The starting design was a 92-residue helical minibinder that lay against the β-strands of a lipocalin-like protein. All structures and outcomes described here were predicted by computation, and none was measured in an experiment.

Target sequence: MKKTAKVLVLMLSMTSIQSCQKDTSFLITENSVGPLSQTTKVSELESVFAQDSIVQDTTAIKLGDSNKKIEVFEKGGKHLLTLTPSSDSIPTIENIRIHDPRYVSENGIGLQSTFKDIEKNYKSKKIVTTLNSIVIFPKGSNLYFTIDKQELPSELRFTTSTIEAVQVPDEAKIKYLMLGWE

Starting binder sequence: GVRELLERAAEALERAAELVGDEDAKREAFDALDEAYRELKKIPGQRMHRHFIFTVYEAMRDVDPDDPDYAEKARSRWEDDAKAFRKLAAEQ

A model of the two together, with the target as the first chain:
Amino acid sequence: MKKTAKVLVLMLSMTSIQSCQKDTSFLITENSVGPLSQTTKVSELESVFAQDSIVQDTTAIKLGDSNKKIEVFEKGGKHLLTLTPSSDSIPTIENIRIHDPRYVSENGIGLQSTFKDIEKNYKSKKIVTTLNSIVIFPKGSNLYFTIDKQELPSELRFTTSTIEAVQVPDEAKIKYLMLGWE
Amino acid sequence: GVRELLERAAEALERAAELVGDEDAKREAFDALDEAYRELKKIPGQRMHRHFIFTVYEAMRDVDPDDPDYAEKARSRWEDDAKAFRKLAAEQ
């Protein structure tokens, strides 16, 4: 009876410890994306992403030296992140485009989220409308979203008029998911 | 100020659309967006405009130059984004 009681207590303690730990490798917060934090220096990126590949953007669409993008790939070639360094003397990261749907916010917002999910999690937002897309800027969040106008009803796809939130279908999908730290 | 910076971004995109296929014009548009971004960092309360610049920049990067419809897609996108910048500028 005493030996059995000790085993039960240890098993319960181990279960509680396991249930309290979370994998944060693909967690988005207002100031972090997996192992990357808002304070991470560009010089630290190889250490922060030691299990991944980091590539400077060398495409034909180059900006000047101050605007080089940093691409993060998982081993095996899956594109994870595009990082924009700051122009400070000791650069950090000031903007992130998220490419992998495993990345989700604490509220479950990620690339596979719909406009319904955005509406549920962000009550106040500004919408900028172009002919090809809408861009949603939630108040109080560093995340912002682009929805392609192909997700909208056909009568709205070619308008230059401002698109109101009520006109966006619940099932509309995110094209670009970005986190801004500037 | 802010109106002028947004108008300069629009002008650069309009030129890139007129000269689609000209790599120098495209580079100048990227440079103008970057300059507008850096100047807007110096002005309080301009986060939304800086974030919109990143969205436009990523959209320009995503247009595949080897797409058989590249010229039409690039021209349409850049003209559209320029109109959005002009609308934002008019709101200032």

Helix 3 of the binder formed the center of the interface. Its M48, H51 and F52 covered a largely nonpolar patch including target V128, V135, F137 and Y144, while its E58 and D62 paired with target R97. Helix 2 flanked it near target E94, and helix 4 ran beside the target's T130–N132 loop. Each candidate was made from the best design so far, the incumbent, and compared with it.

The first candidate carried F54M, in helix 3, where the phenylalanine rested on target T84 and N95. It ranked higher and became the incumbent. Methionine kept both contacts, although binder Y37 lost a hydrogen bond to target E94. A flexible chain may have fitted this polar surface more easily than a rigid ring.

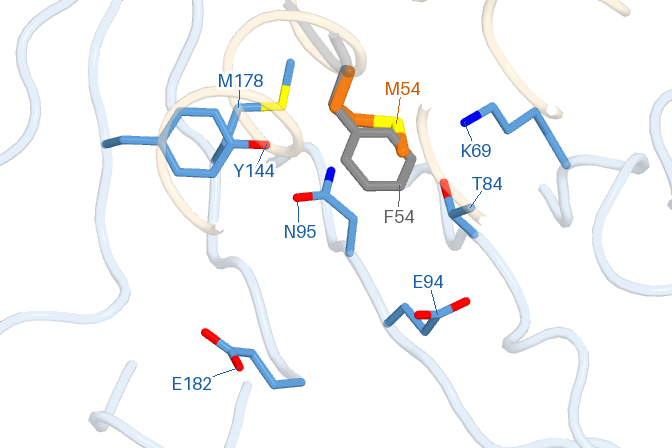
F54M near target T84 and N95, with the old side chain in gray, the new one in orange and target residues in blue. Only one of the repeated predictions is pictured each time, with dashes for its possible hydrogen bonds; the description keeps to bonds found in a majority of the models.

In D34N+R47V, the helix 2 aspartate had lain against target N67. The helix 3 arginine had hydrogen-bonded to target N142 and the S141 backbone and formed a salt bridge with E182. The pair was predicted to be severely damaging and was dropped. The binder could not be placed reliably, so its new contacts were unknown. Valine cannot make arginine's polar interactions, a plausible cause, but D34N may also have contributed.

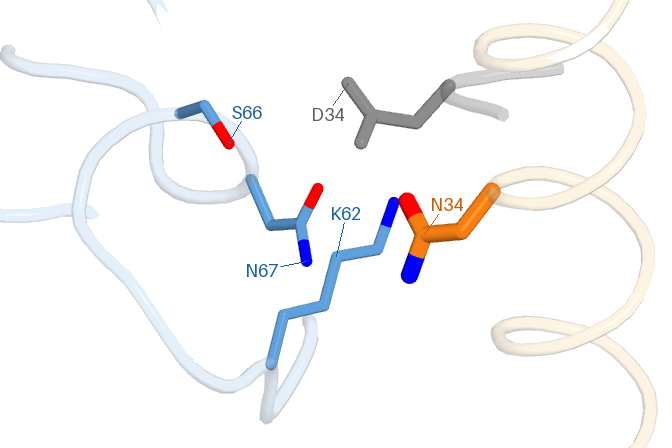
D34N, overlaid on the incumbent's pose, beside target K62, S66 and N67.

E58I+D62L replaced two acids on helix 3. E58 had formed salt bridges with target K69 and R97, and D62 had engaged target R97 and Y176. The candidate came out far behind in the prediction and was discarded. No dependable binding geometry emerged. Hydrocarbon side chains would leave the target's positive charges without these partners, which suggested that at least one of the acids was important.

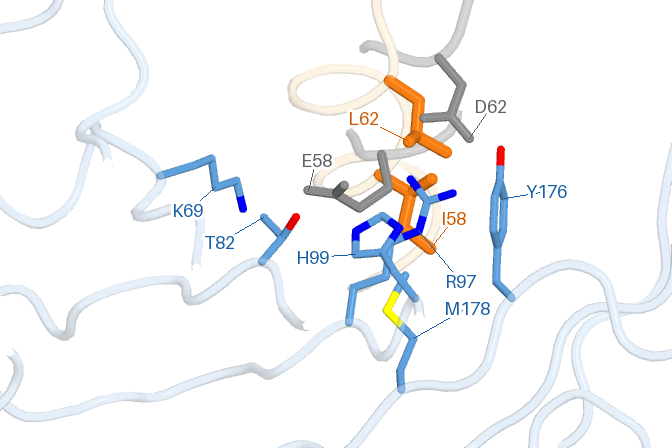
E58I+D62L, overlaid on the incumbent's pose, with target K69, R97, Y176 and M178.

D31P+D34N altered helix 2, where D31 paired with target K62 and D34 touched target N67. The calculation strongly disfavored it, and the incumbent stood. The binder's position was uncertain. Proline would remove the salt bridge and could distort the helix, since it lacks a backbone amide hydrogen. However, D34N had now appeared in two poor candidates and could not be cleared of blame.

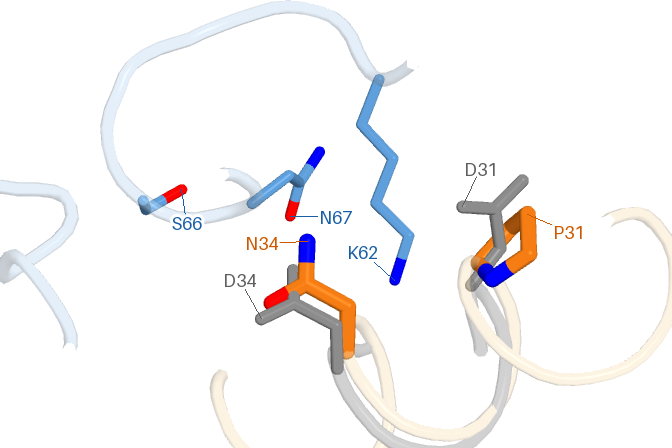
D31P+D34N, superimposed on the earlier pose, near target K62, S66 and N67.

R27Y+R61H exchanged two arginines. R27, on helix 2, only grazed target I61, whereas R61, on helix 3, formed salt bridges with target D57 and E71 and leaned on K69. This candidate ranked lower and was set aside. Y27 found no steady partner, and H61 touched only target A60. The shorter, mostly neutral histidine had lost both salt bridges, the likelier explanation, though the edits were not separated.

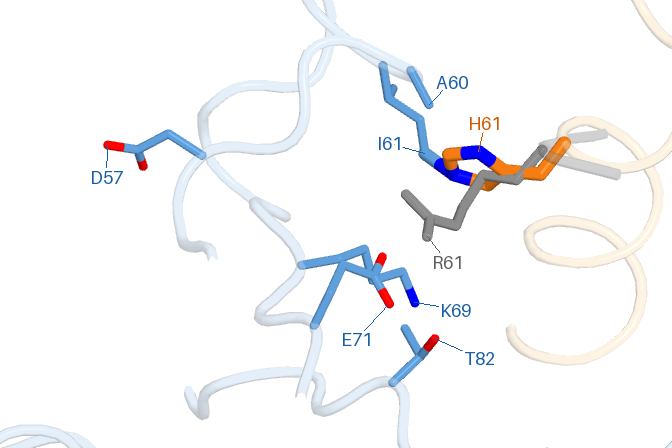
R61H with target D57, A60, K69 and E71.

R47L+M54S changed the arginine that bonded to target S141, N142 and E182, together with the methionine on target T84 and N95. It underperformed badly in silico and was not kept. There was no trustworthy complex to inspect. Leucine, like valine, offered no polar group at position 47, and serine may have given up packing at position 54.

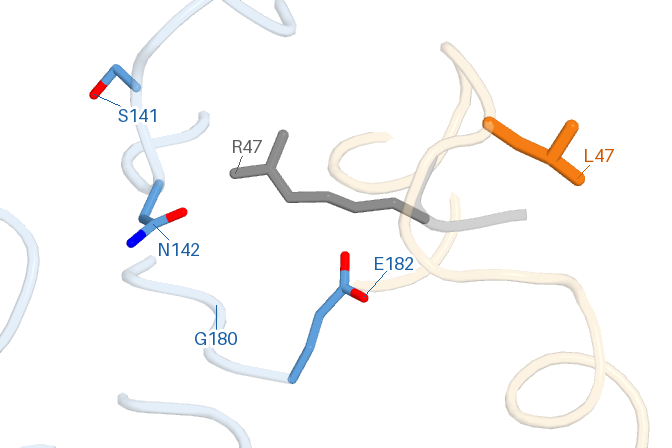
R47L, superimposed on the earlier pose, among target S141, N142, G180 and E182.

R77E+D81F lay on helix 4, where R77 sat near the like charge of target K175 and D81 brushed target T130. The pair was predicted to be advantageous, and both edits were carried forward. E77 made only light contact with target N132, and F81 had no consistent partner, but binder D80 gained hydrogen bonds to target T130 and the L131 backbone. Relief of charge repulsion may have helped the helix settle against this loop, although neither edit could be credited alone.

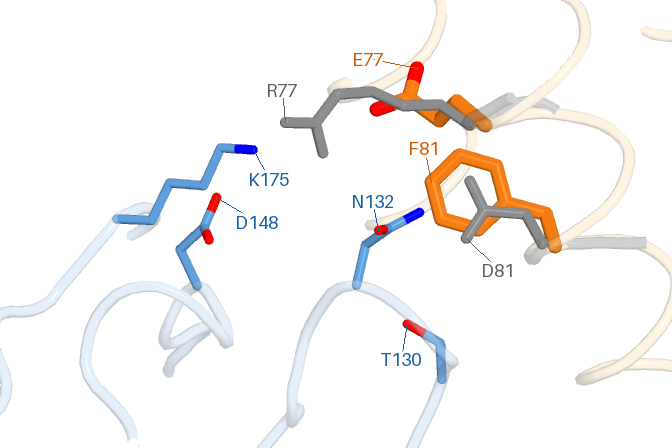
R77E+D81F beside target T130, N132 and K175.

Y57I+D80S involved two well-connected residues. Y57, on helix 3, hydrogen-bonded to target N67 and lay against K69, while D80 bonded along the target's T130–N132 loop. The candidate came out ahead in the prediction and took over as incumbent. I57 scarcely reached target K69, and S80 retained packing and a backbone hydrogen bond with target L131. These reduced contacts did not explain the gain, though serine may have been easier to bury than a charged aspartate.

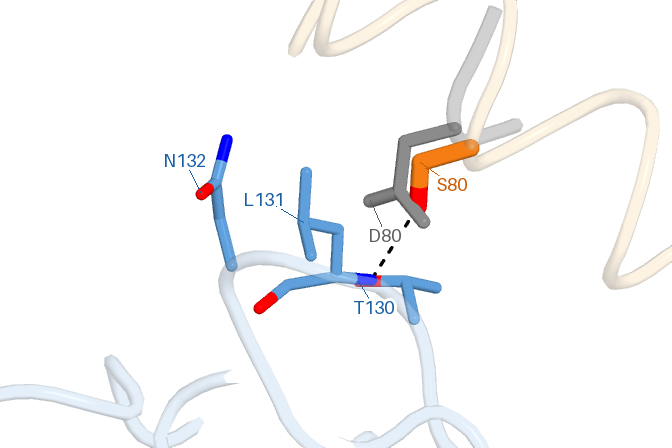
D80S against target T130, L131 and N132.

In R47Y+E77D, the arginine had been bonding to target S141 and N142, and the glutamate had just reached target N132. The edits were predicted to be tolerated, with no clear gain, so the incumbent remained. Y47 hydrogen-bonded to the backbone of target N142 and G180 and packed against E182, while D77 bonded to target N132. Unlike valine or leucine, tyrosine combines reach with a polar tip, which may have let it stand in for arginine.

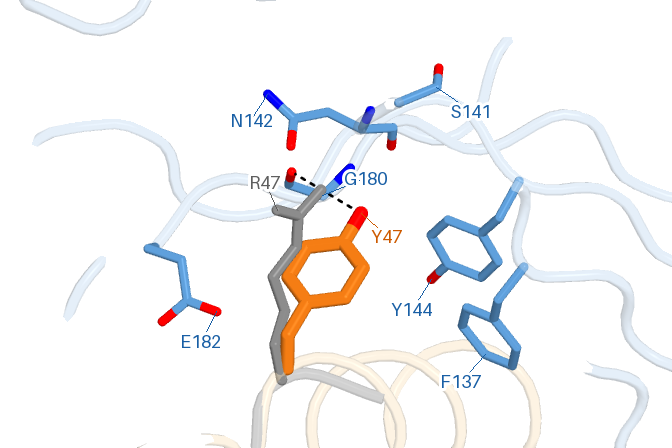
R47Y among target S141, N142, G180 and E182.

R38H+M54D replaced a helix 2 arginine that skimmed target S87 and the methionine lying on target T84 and N95. It ranked about level with the incumbent and was not adopted. H38 gained a hydrogen bond to target S87, and D54 held on to target N95 but not T84. Binder E58 also lost its salt bridge to target K69. Gains and losses may have canceled, and position 54 evidently could accept a polar residue in this setting.

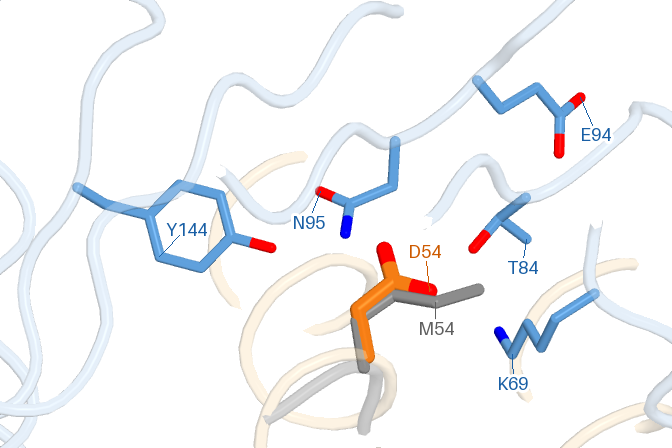
M54D near target K69, T84, E94 and N95.

E77D was then tried alone, shortening the acid that lightly touched target N132. The calculation showed no preference, and E77 stayed. The aspartate again hydrogen-bonded to target N132, but such a bond can merely replace one with water. This result also implied that R47Y had been roughly neutral in the earlier pair.

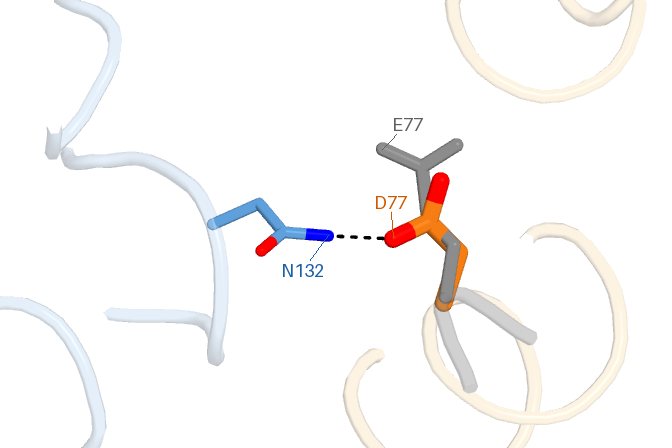
E77D beside target N132.

I57E+K83F changed an isoleucine at the fringe of target K69 and a helix 4 lysine with no stable target contact. It outperformed the incumbent in silico and replaced it. E57 formed a salt bridge with target K69, and F83 packed against target T130, L131 and T160. One edit supplied a complementary charge and the other a ring against nonpolar loop atoms, so either or both could have produced the gain.

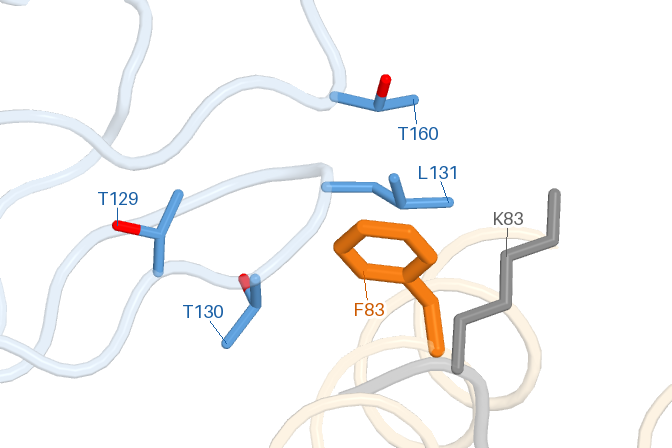
K83F with target T129, T130, L131 and T160.

In H51R+A84G, the histidine had nestled against target F137, Y144 and G180, and the helix 4 alanine against target T130. The candidate came out even in the prediction and was not retained. R51 preserved the packing and added polar bonds to target N142, G180 and E182, while G84 made only glancing contact. Binder R47 and R50, however, lost bonds to those same partners, so the new arginine seemed mainly to take over its neighbors' interactions.

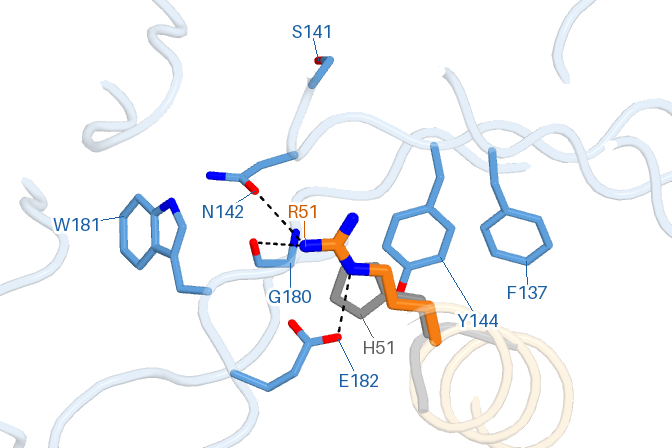
H51R among target F137, N142, Y144, G180 and E182.

F30L trimmed a helix 2 side chain that by then only grazed target N67. It was predicted to be tolerated, without benefit, and F30 was kept. Leucine touched the same residue just as lightly, suggesting that the ring contributed little at this edge of the interface.

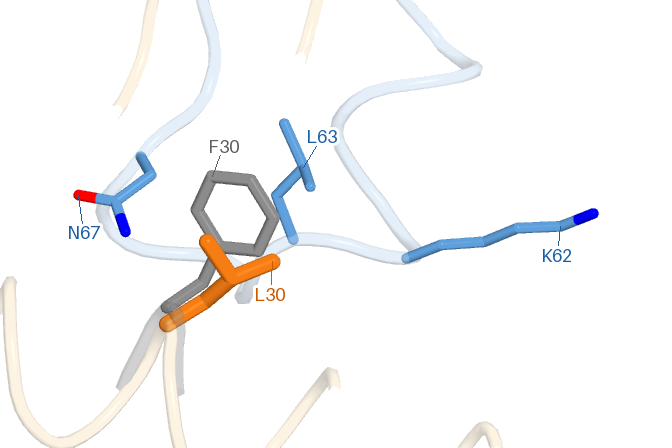
F30L near target K62, L63 and N67.

H51R on its own revisited the histidine against target F137, Y144 and G180. It ranked about the same, leaving the incumbent in place. R51 again bonded to target N142 and the G180 backbone as binder R47 lost those bonds. This supported the idea of an exchange of partners and indicated that A84G had mattered little.

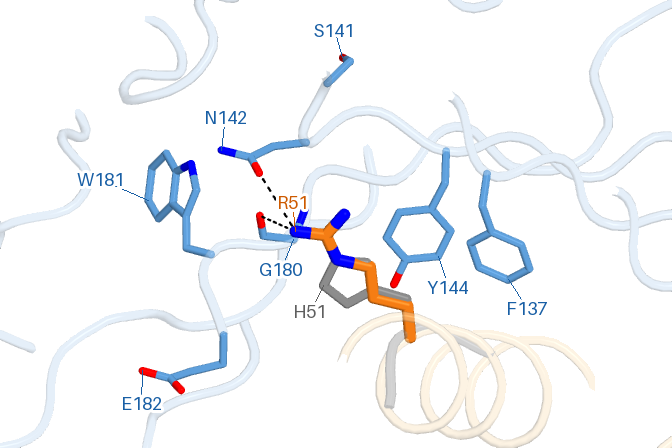
H51R with target F137, N142, Y144 and G180.

The best design overall was the one produced by I57E+K83F, which differed from the start by F54M+Y57E+R77E+D80S+D81F+K83F. It ranked far higher than the starting design, and its interface was predicted with confidence. In its final model, binder E77 formed a salt bridge with target K175, and binder F81 rested on target T130.

Final binder sequence: GVRELLERAAEALERAAELVGDEDAKREAFDALDEAYRELKKIPGQRMHRHFIMTVEEAMRDVDPDDPDYAEKARSEWESFAFAFRKLAAEQ

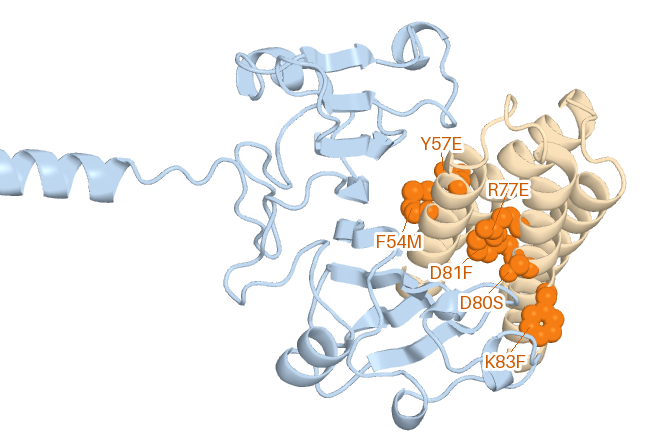
The whole final complex, with the target in pale blue, the binder in pale orange and side chains that differ from the start as orange spheres.

For this target, the predictions favored a packed center on helix 3 bordered by matching charges. Binder M48 and F52, which were never varied, covered the nonpolar patch around target V128 and F137, alongside histidine or arginine at position 51. Acids at binder positions 57, 58 and 62 faced target K69 and R97, and binder R61 paired with target E71. Position 47 suited a long side chain able to hydrogen-bond, and methionine was preferred to phenylalanine at 54. On helix 4, the favored combination had an acid at 77, a small polar residue at 80 and phenylalanines at 81 and 83, beside the target's T130–N132 loop.

The changes to avoid, each seen only within a pair of edits, were aliphatic residues at binder positions 47, 58 and 62, histidine at 61, proline within helix 2 and possibly asparagine at 34. Extra hydrogen bonds brought no predicted benefit when they merely took a partner from a neighboring side chain.